Biochemist: The target is an EthD domain-containing protein from Pseudonocardia.

Target sequence: MFQLTALYNHPEDPAAFDKHYTEVHAVIAKKIPGLLRYTISHPGPDAEGNKPAHYLVAVLDFPDEATFGAGMSGEHGQAAVADLPNFAGAGVTLLTGPSEEV

Starting binder: GRFRGEFAGLSPDELQLLVLREIKEAQEALRAGRPEAVSDEDQDRLYDAVELYYERAPEQDFARLFMRAVATMLVEVRRARGLPPSDRARRQ

Structure prediction before any mutation:
């Protein structure tokens, strides 16, 4: 499998971030062809009760790298990237790579 | 281009934040029906910034998608101004 992980930094307005993500961004990203699984998580405080390093973590699974590449280059992948400025202005870390079940 | 020196000291993360902010401002100008608010200088600066981001980013495949998003958006800005696409616009 092939996995995209998006680690979103803490936004200035978390309520606005969540609203746009749910109502707009995820709707676009769900349409990316070949997507096997799409999960999001708002990380909780760390073991010391401190604010986590990231506000929202999204994980998108694809069958292989070729399917990921085709999906991201197509209409819906391009629209998802073009939407990032509307809510991810505090920045995002994007990780990609092969994945496997253990 | 001529603004790359302006961005030379920025990290990939700082370049990303700059590019995100500039895309958002241009998109807002388009939605407001004021594409002329995105000057030719603003467009050249944005191309320079995203090209530097691509060259320095640890995830170049994803940085290429940012470059395509910038190019697509600026083609739309120029179309809304009644201008031909910039020579800097390209597709992959």
């Amino acid at each position: 499998m092939f996995q995209l992980t998006a680690l979103y930094n803490h936004p200035e307005d978390p309520a606005a971030f969540d609203k746009h993500y749910t109502e707009v961004h995820a709707v676009i990203a769900k349409k990316i062809p070949g997507l096997l699984r799409y999960t999001i998580s708002h990380p909780g405080p760390d073991a010391e009760g401190n604010k986590p390093a990231h506000y929202l973590v999204a994980v998108l699974d694809f069958p292989d790298e070729a399917t990921f590449g085709a999906g991201m280059s197509g209409e819906h992948g391009q629209a998802a990237v073009a939407d990032l400025p509307n809510f991810a202005g505090a920045g995002v870390t994007l990780l990609t790579g092969p994945s496997e079940e253990v | 281009g001529r603004f790359r020196g302006e961005f030379a000291g920025l990290s990939p993360d700082e370049l990303q934040l700059l590019v995100l902010r500039e895309i958002k401002e241009a998109q807002e100008a388009l939605r407001a029906g004021r594409p002329e608010a995105v000057s030719d200088e603003d467009q050249d600066r944005l191309y320079d910034a995203v090209e530097l981001y691509y060259e320095r980013a640890p995830e170049q495949d994803f940085a290429r998608l940012f470059m395509r998003a910038v190019a697509t958006m600026l083609v739309e800005v120029r179309r809304a101004r009644g201008l031909p696409p910039s020579d800097r616009a390209r597709r992959q």

Structural biologist: Every structure and every verdict on binding here comes from prediction, not measurement.

Biochemist: What happens on changing the binder's phenylalanine 66 to alanine?

Structural biologist: Phe66, in helix 4, rests against target Val81. The change is predicted to impair binding. Alanine hardly reaches Val81, and although binder Asp61 gains hydrogen bonds to target Thr96, the lost hydrophobic bulk probably matters more. The starting binder remains the working design.

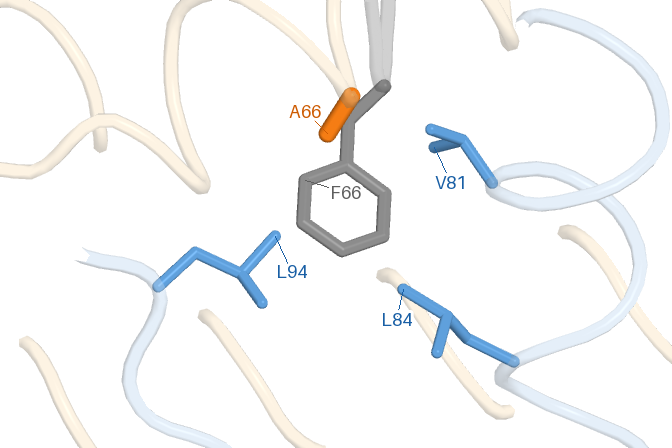
Phenylalanine 66 to alanine, with the old side chain gray, the new one orange, and target Val81, Leu84 and Leu94 blue. The close-ups each come from a single predicted structure, whose polar contacts are dashed; the text follows the consensus of the predictions, so the two can differ.

Biochemist: And that same change together with arginine 31 to aspartate?

Structural biologist: Arg31, in binder helix 2, only grazes target Asn86. This mutant is expected to be a much weaker binder. It has no reliable bound model to inspect, but it fares worse than the alanine alone, suggesting that aspartate adds harm.

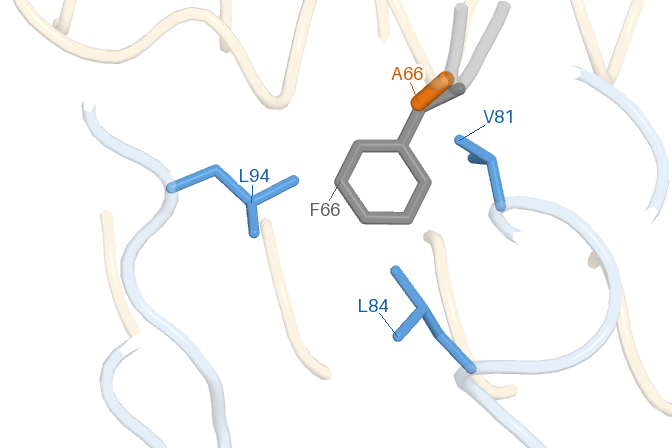
Phenylalanine 66 to alanine, beside target Val81, Leu84 and Leu94.

Biochemist: What about leucine 20 to lysine with leucine 65 to glutamate?

Structural biologist: Binder Leu20, in helix 2, lies against target Leu84 and Pro85, while binder Leu65, in helix 4, covers target Met72 and Val81. The pair is predicted to impair binding severely. No trustworthy pose emerges. Burying charges against nonpolar surfaces is probably costly, though neither change can be blamed individually.

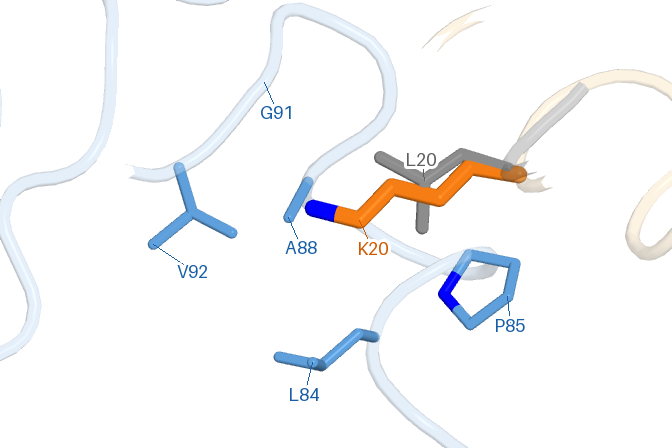
Leucine 20 to lysine, overlaid on the earlier design's pose near target Leu84 and Pro85.

Biochemist: How does phenylalanine 62 to methionine fare?

Structural biologist: Phe62, in helix 4, touches target Val81 and Leu94. The mutant is expected to be a stronger binder and becomes the working design. Methionine keeps Leu94 and trades Val81 for target Leu4, Phe68 and Thr96, while binder Phe66 shifts from Val81 to Leu94. A flexible chain probably fits between the target's helix and strands better than a rigid ring.

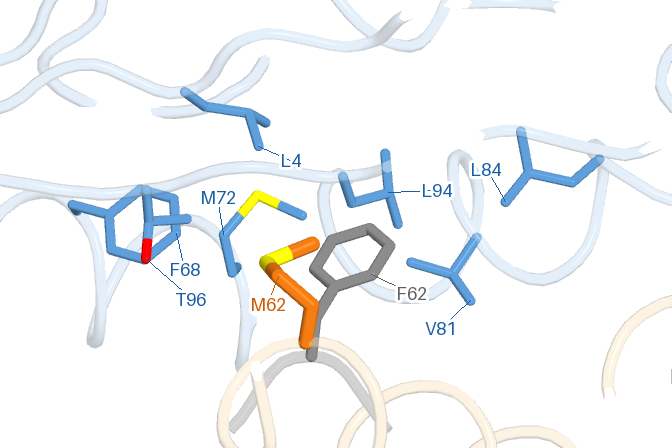
Phenylalanine 62 to methionine, among target Leu4, Phe68, Val81, Leu94 and Thr96.

Biochemist: What about lysine 24 to tyrosine?

Structural biologist: Lys24, in helix 2, leans on target Pro85. Tyrosine is predicted to impair binding greatly. It still touches Pro85, and binder Arg31 gains a hydrogen bond to target Asn86, so the contacts don't explain the loss.

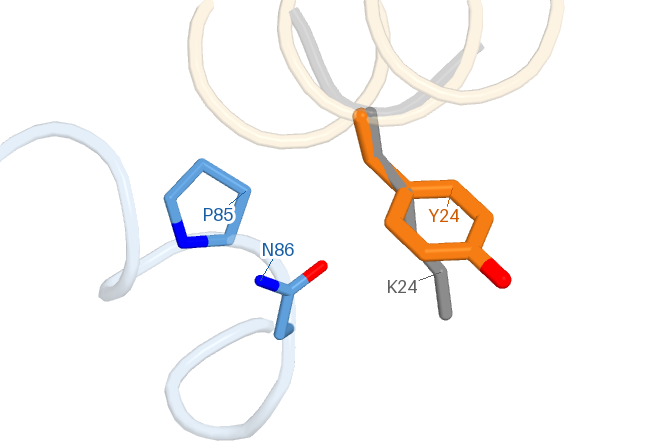
Lysine 24 to tyrosine, beside target Pro85 and Asn86.

Biochemist: And phenylalanine 66 to asparagine?

Structural biologist: In the working design, Phe66 sits against target Leu84 and Leu94. A far weaker binder is expected. The mutant cannot be placed confidently on the target, but a small polar amide seems ill suited to replace a ring beside two leucines.

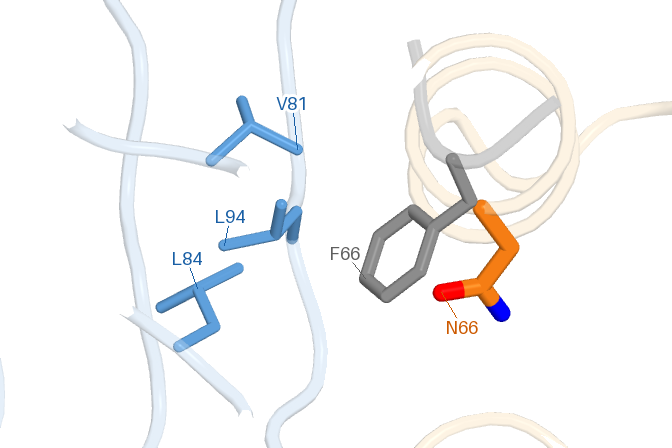
Phenylalanine 66 to asparagine, near target Val81, Leu84 and Leu94.

Biochemist: What does methionine 62 to tyrosine do?

Structural biologist: Met62 nestles among target Leu4, Phe68, Leu94 and Thr96. The change is predicted to impair binding sharply, so methionine stays. Tyrosine retains only Leu94, and binder Glu59 loses its hydrogen bond to target Thr96. As with phenylalanine, the ring probably fits less well, and its hydroxyl may be hard to bury.

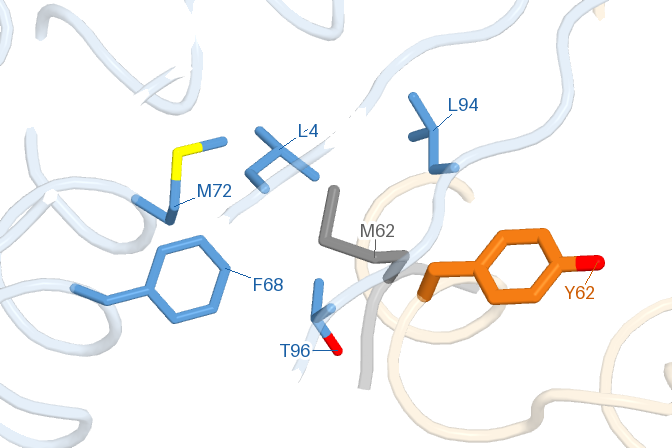
Methionine 62 to tyrosine, among target Leu4, Phe68, Leu94 and Thr96.

Biochemist: How about isoleucine 23 to methionine with arginine 56 to lysine?

Structural biologist: Ile23, in helix 2, touches target Pro85, whereas Arg56, in helix 3, has no lasting contact with the target. This mutant is expected to be a much stronger binder, and both changes enter the working design. Met23 still meets Pro85, and Lys56 finds no steady partner. Binder Arg31 gains a hydrogen bond to target Asn86, and binder Arg68 settles against target Gln78. Methionine may let the helix seat better, but the two changes cannot be separated.

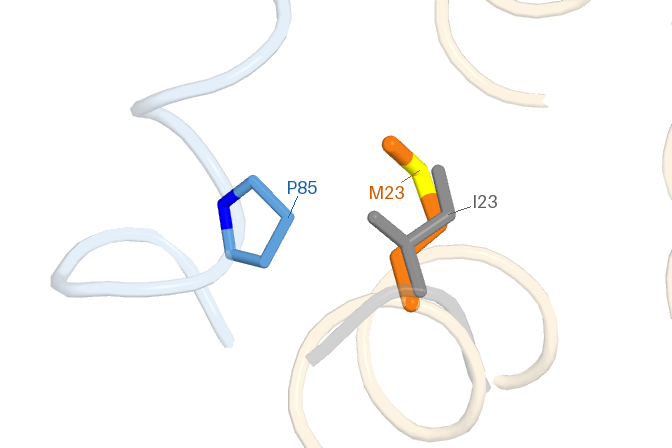
Isoleucine 23 to methionine, beside target Pro85.

Biochemist: And glutamine 16 to phenylalanine?

Structural biologist: Gln16, in helix 2, touches target Val92 and hydrogen-bonds to its backbone. The replacement is predicted to impair binding. The ring still contacts Val92 but cannot make that bond. Packing also shifts elsewhere: binder Ala69 gains target Val81, for example, while binder Phe66 loses target Leu84 and Leu94. The backbone bond may help hold the binder in register.

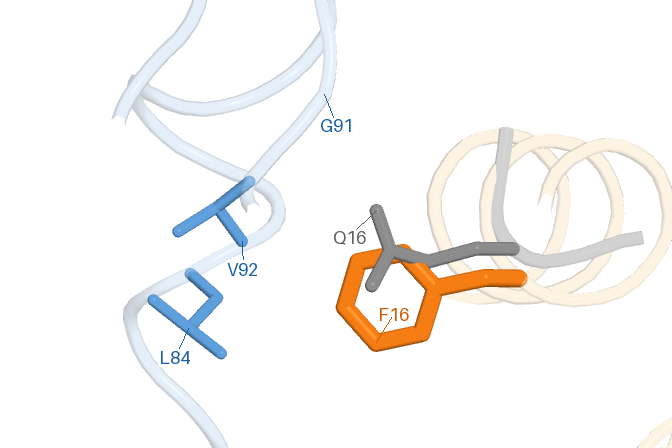
Glutamine 16 to phenylalanine, near target Leu84, Gly91 and Val92.

Biochemist: What about the binder's threonine 72 to serine?

Structural biologist: Thr72, in helix 4, just brushes target Gln78. Predicted binding is essentially unchanged, and threonine stays. Serine makes no stable contact, and binder Leu65 and Arg68 lose their packing against target Val81 and Gln78, respectively. Threonine's methyl group apparently contributes little.

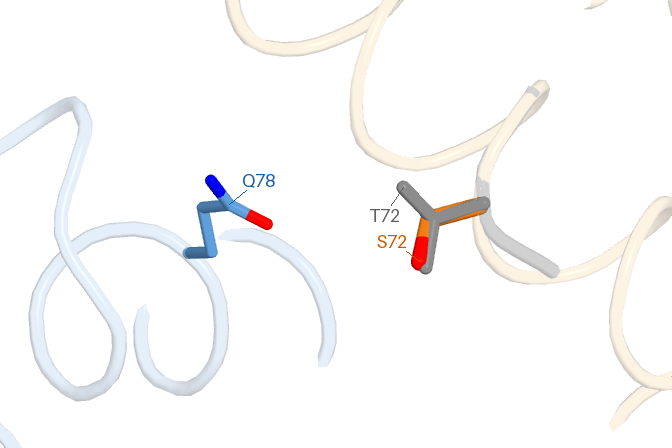
Threonine 72 to serine, beside target Gln78.

Biochemist: What comes of reversing a charge, glutamate 59 to arginine?

Structural biologist: Glu59, in a binder loop, touches target Leu95 and hydrogen-bonds to target Thr96. The mutant is expected to bind about equally well and is not kept. Arginine also bonds to Thr96, including its backbone, so the sign of the charge seems unimportant here.

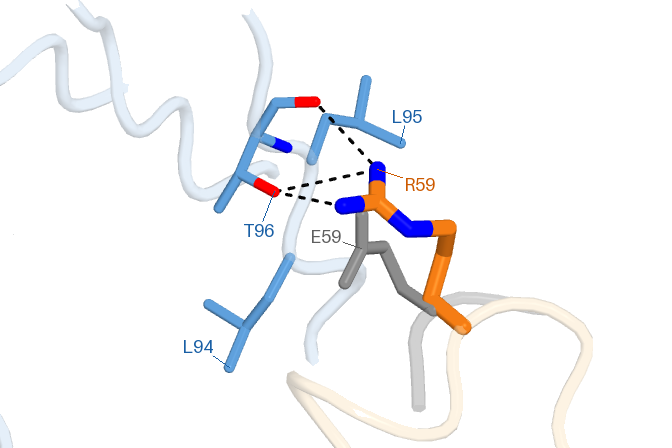
Glutamate 59 to arginine, near target Leu94, Leu95 and Thr96.

Biochemist: And aspartate 61 to leucine?

Structural biologist: Asp61, in helix 4, sits close to another negative charge, target Glu65. This change is predicted to improve binding and joins the working design. Leucine lies against target Leu94, probably replacing repulsion with useful hydrophobic contact. Other binder residues adjust: Leu20 gains target Gly89, Phe66 regains target Val81, and Met62 exchanges target Leu4 and Thr96 for Leu84.

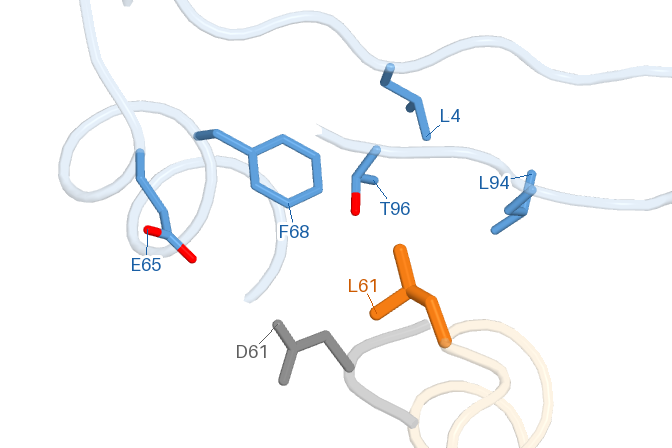
Aspartate 61 to leucine, near target Glu65, Phe68 and Leu94.

Biochemist: How does threonine 72 to arginine compare?

Structural biologist: The threonine still scarcely reaches target Gln78. Arginine is predicted to leave binding much as it is, so it is not adopted. It does lie along Gln78 and hydrogen-bond to it, but the cost of ordering a long side chain and displacing water may cancel the gain.

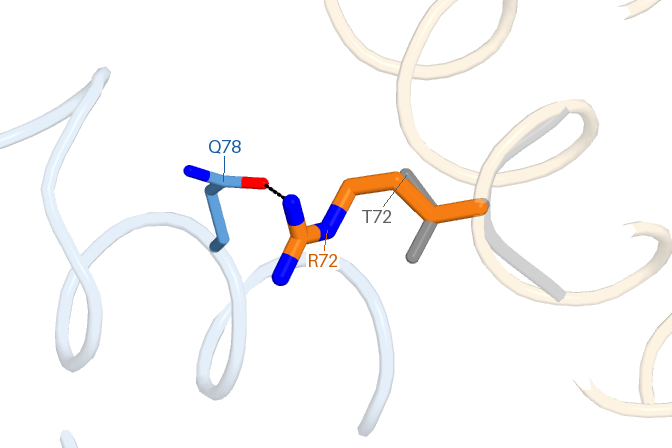
Threonine 72 to arginine, beside target Gln78.

Biochemist: What about leucine 17 to arginine?

Structural biologist: Leu17, in helix 2, contacts Ala90 in a target loop. The mutant is expected to be neither stronger nor weaker, and leucine remains. Arginine keeps the contact, perhaps using its carbon stem while its charge stays in water.

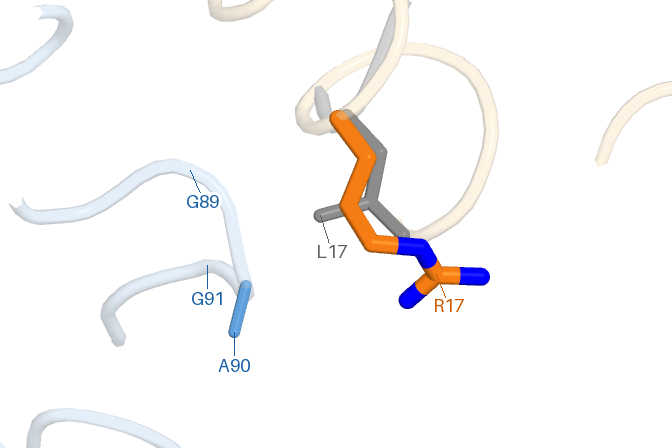
Leucine 17 to arginine, near target Gly89, Ala90 and Gly91.

Biochemist: And methionine 23 to leucine with lysine 24 to valine?

Structural biologist: Both binder residues rest on target Pro85. Together the changes are predicted to impair binding heavily. Both replacements still touch Pro85, though binder Phe66 loses target Leu84, so the contacts explain little. Long, flexible chains may fit best here, and valine is a poor helix former, but neither change is isolated.

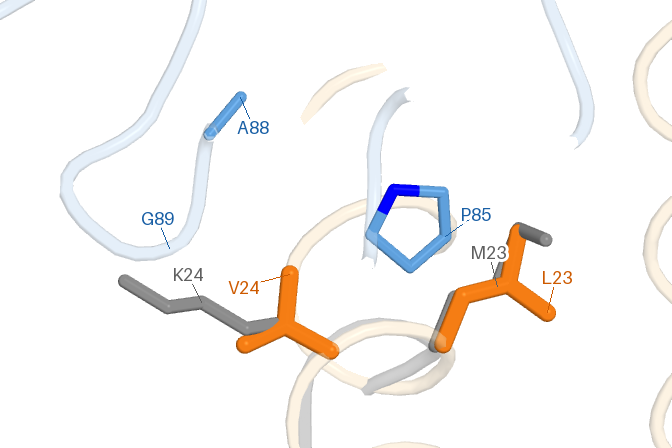
Methionine 23 to leucine and lysine 24 to valine, with the old binder overlaid on the new pose near target Pro85, Ala88 and Gly89.

Biochemist: What does phenylalanine 66 to leucine do?

Structural biologist: Phe66 now contacts target Val81 and Leu84. Expected binding is about the same, and phenylalanine is retained. Leucine only skims Val81, and binder Leu20 loses target Gly89. Set beside alanine and asparagine, this suggests the position needs hydrophobic bulk, though not necessarily a ring.

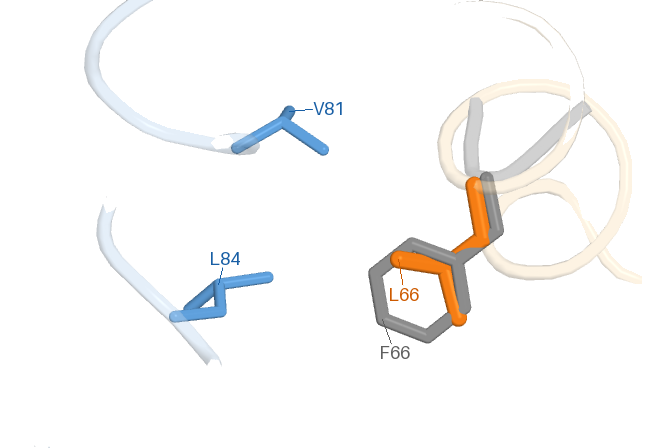
Phenylalanine 66 to leucine, beside target Val81 and Leu84.

Biochemist: How about leucine 61 to tyrosine with leucine 65 to valine?

Structural biologist: Binder Leu61 touches target Leu94, and binder Leu65 touches target Met72 and Val81. This mutant is expected to be a weaker binder. Tyrosine leaves Leu94 for target Phe2, Glu65 and Phe68, hydrogen-bonding to the glutamate, while valine keeps both partners. Despite some gains elsewhere, binder Leu20 and Met62 lose target Gly89 and Leu84, respectively. The ring may shift the binder, or valine may suit the helix poorly.

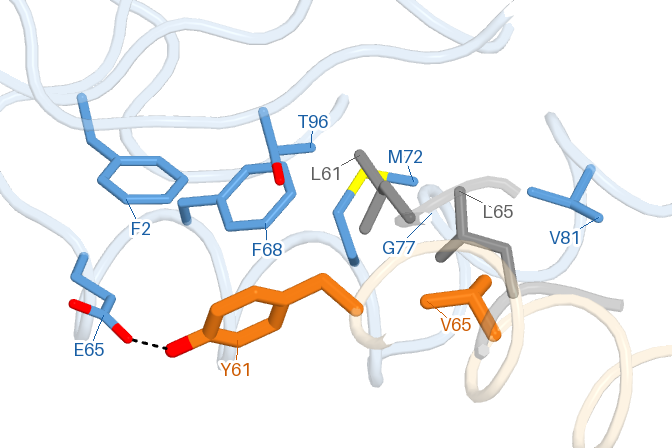
Leucine 61 to tyrosine and leucine 65 to valine, with the old binder overlaid on the new pose near target Phe2, Glu65, Phe68, Met72 and Val81.

Biochemist: Which design comes out best overall?

Structural biologist: The one combining isoleucine 23 to methionine, arginine 56 to lysine, aspartate 61 to leucine and phenylalanine 62 to methionine. It is expected to be a much stronger binder than the start, and its modelled interface is confident.

Its sequence: GRFRGEFAGLSPDELQLLVLREMKEAQEALRAGRPEAVSDEDQDRLYDAVELYYEKAPEQLMARLFMRAVATMLVEVRRARGLPPSDRARRQ

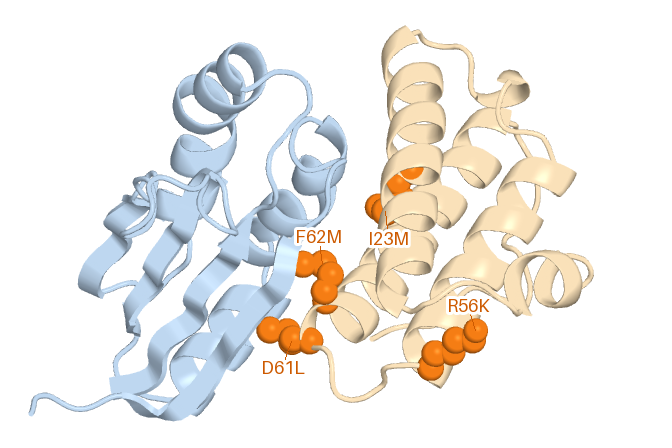
The whole final complex, with the target pale blue, the binder pale orange and side chains that differ from the start as orange spheres.

Biochemist: So what does this target want from a binder?

Structural biologist: The predictions favor two helices with a hydrophobic center and polar edges. On binder helix 4, that means leucine at 61, flexible methionine at 62, leucine at 65 and a sizeable nonpolar residue at 66, together covering target Met72, Val81, Leu84 and Leu94. On helix 2, they favor Leu20 and the long chains of Met23 and Lys24 around target Pro85, although the evidence for positions 20, 23 and 65 comes from paired changes. Binder Gln16 and Gln27 hydrogen-bond to the target backbone at Val92 and Ala82, and binder Arg31 bonds to target Asn86. Binder positions 17, 59 and 72 look tolerant.

The predictions argue against charges in the hydrophobic center, an acid near target Glu65, a small or polar residue at binder position 66, and the aromatic replacements seen at 16, 24 and 62.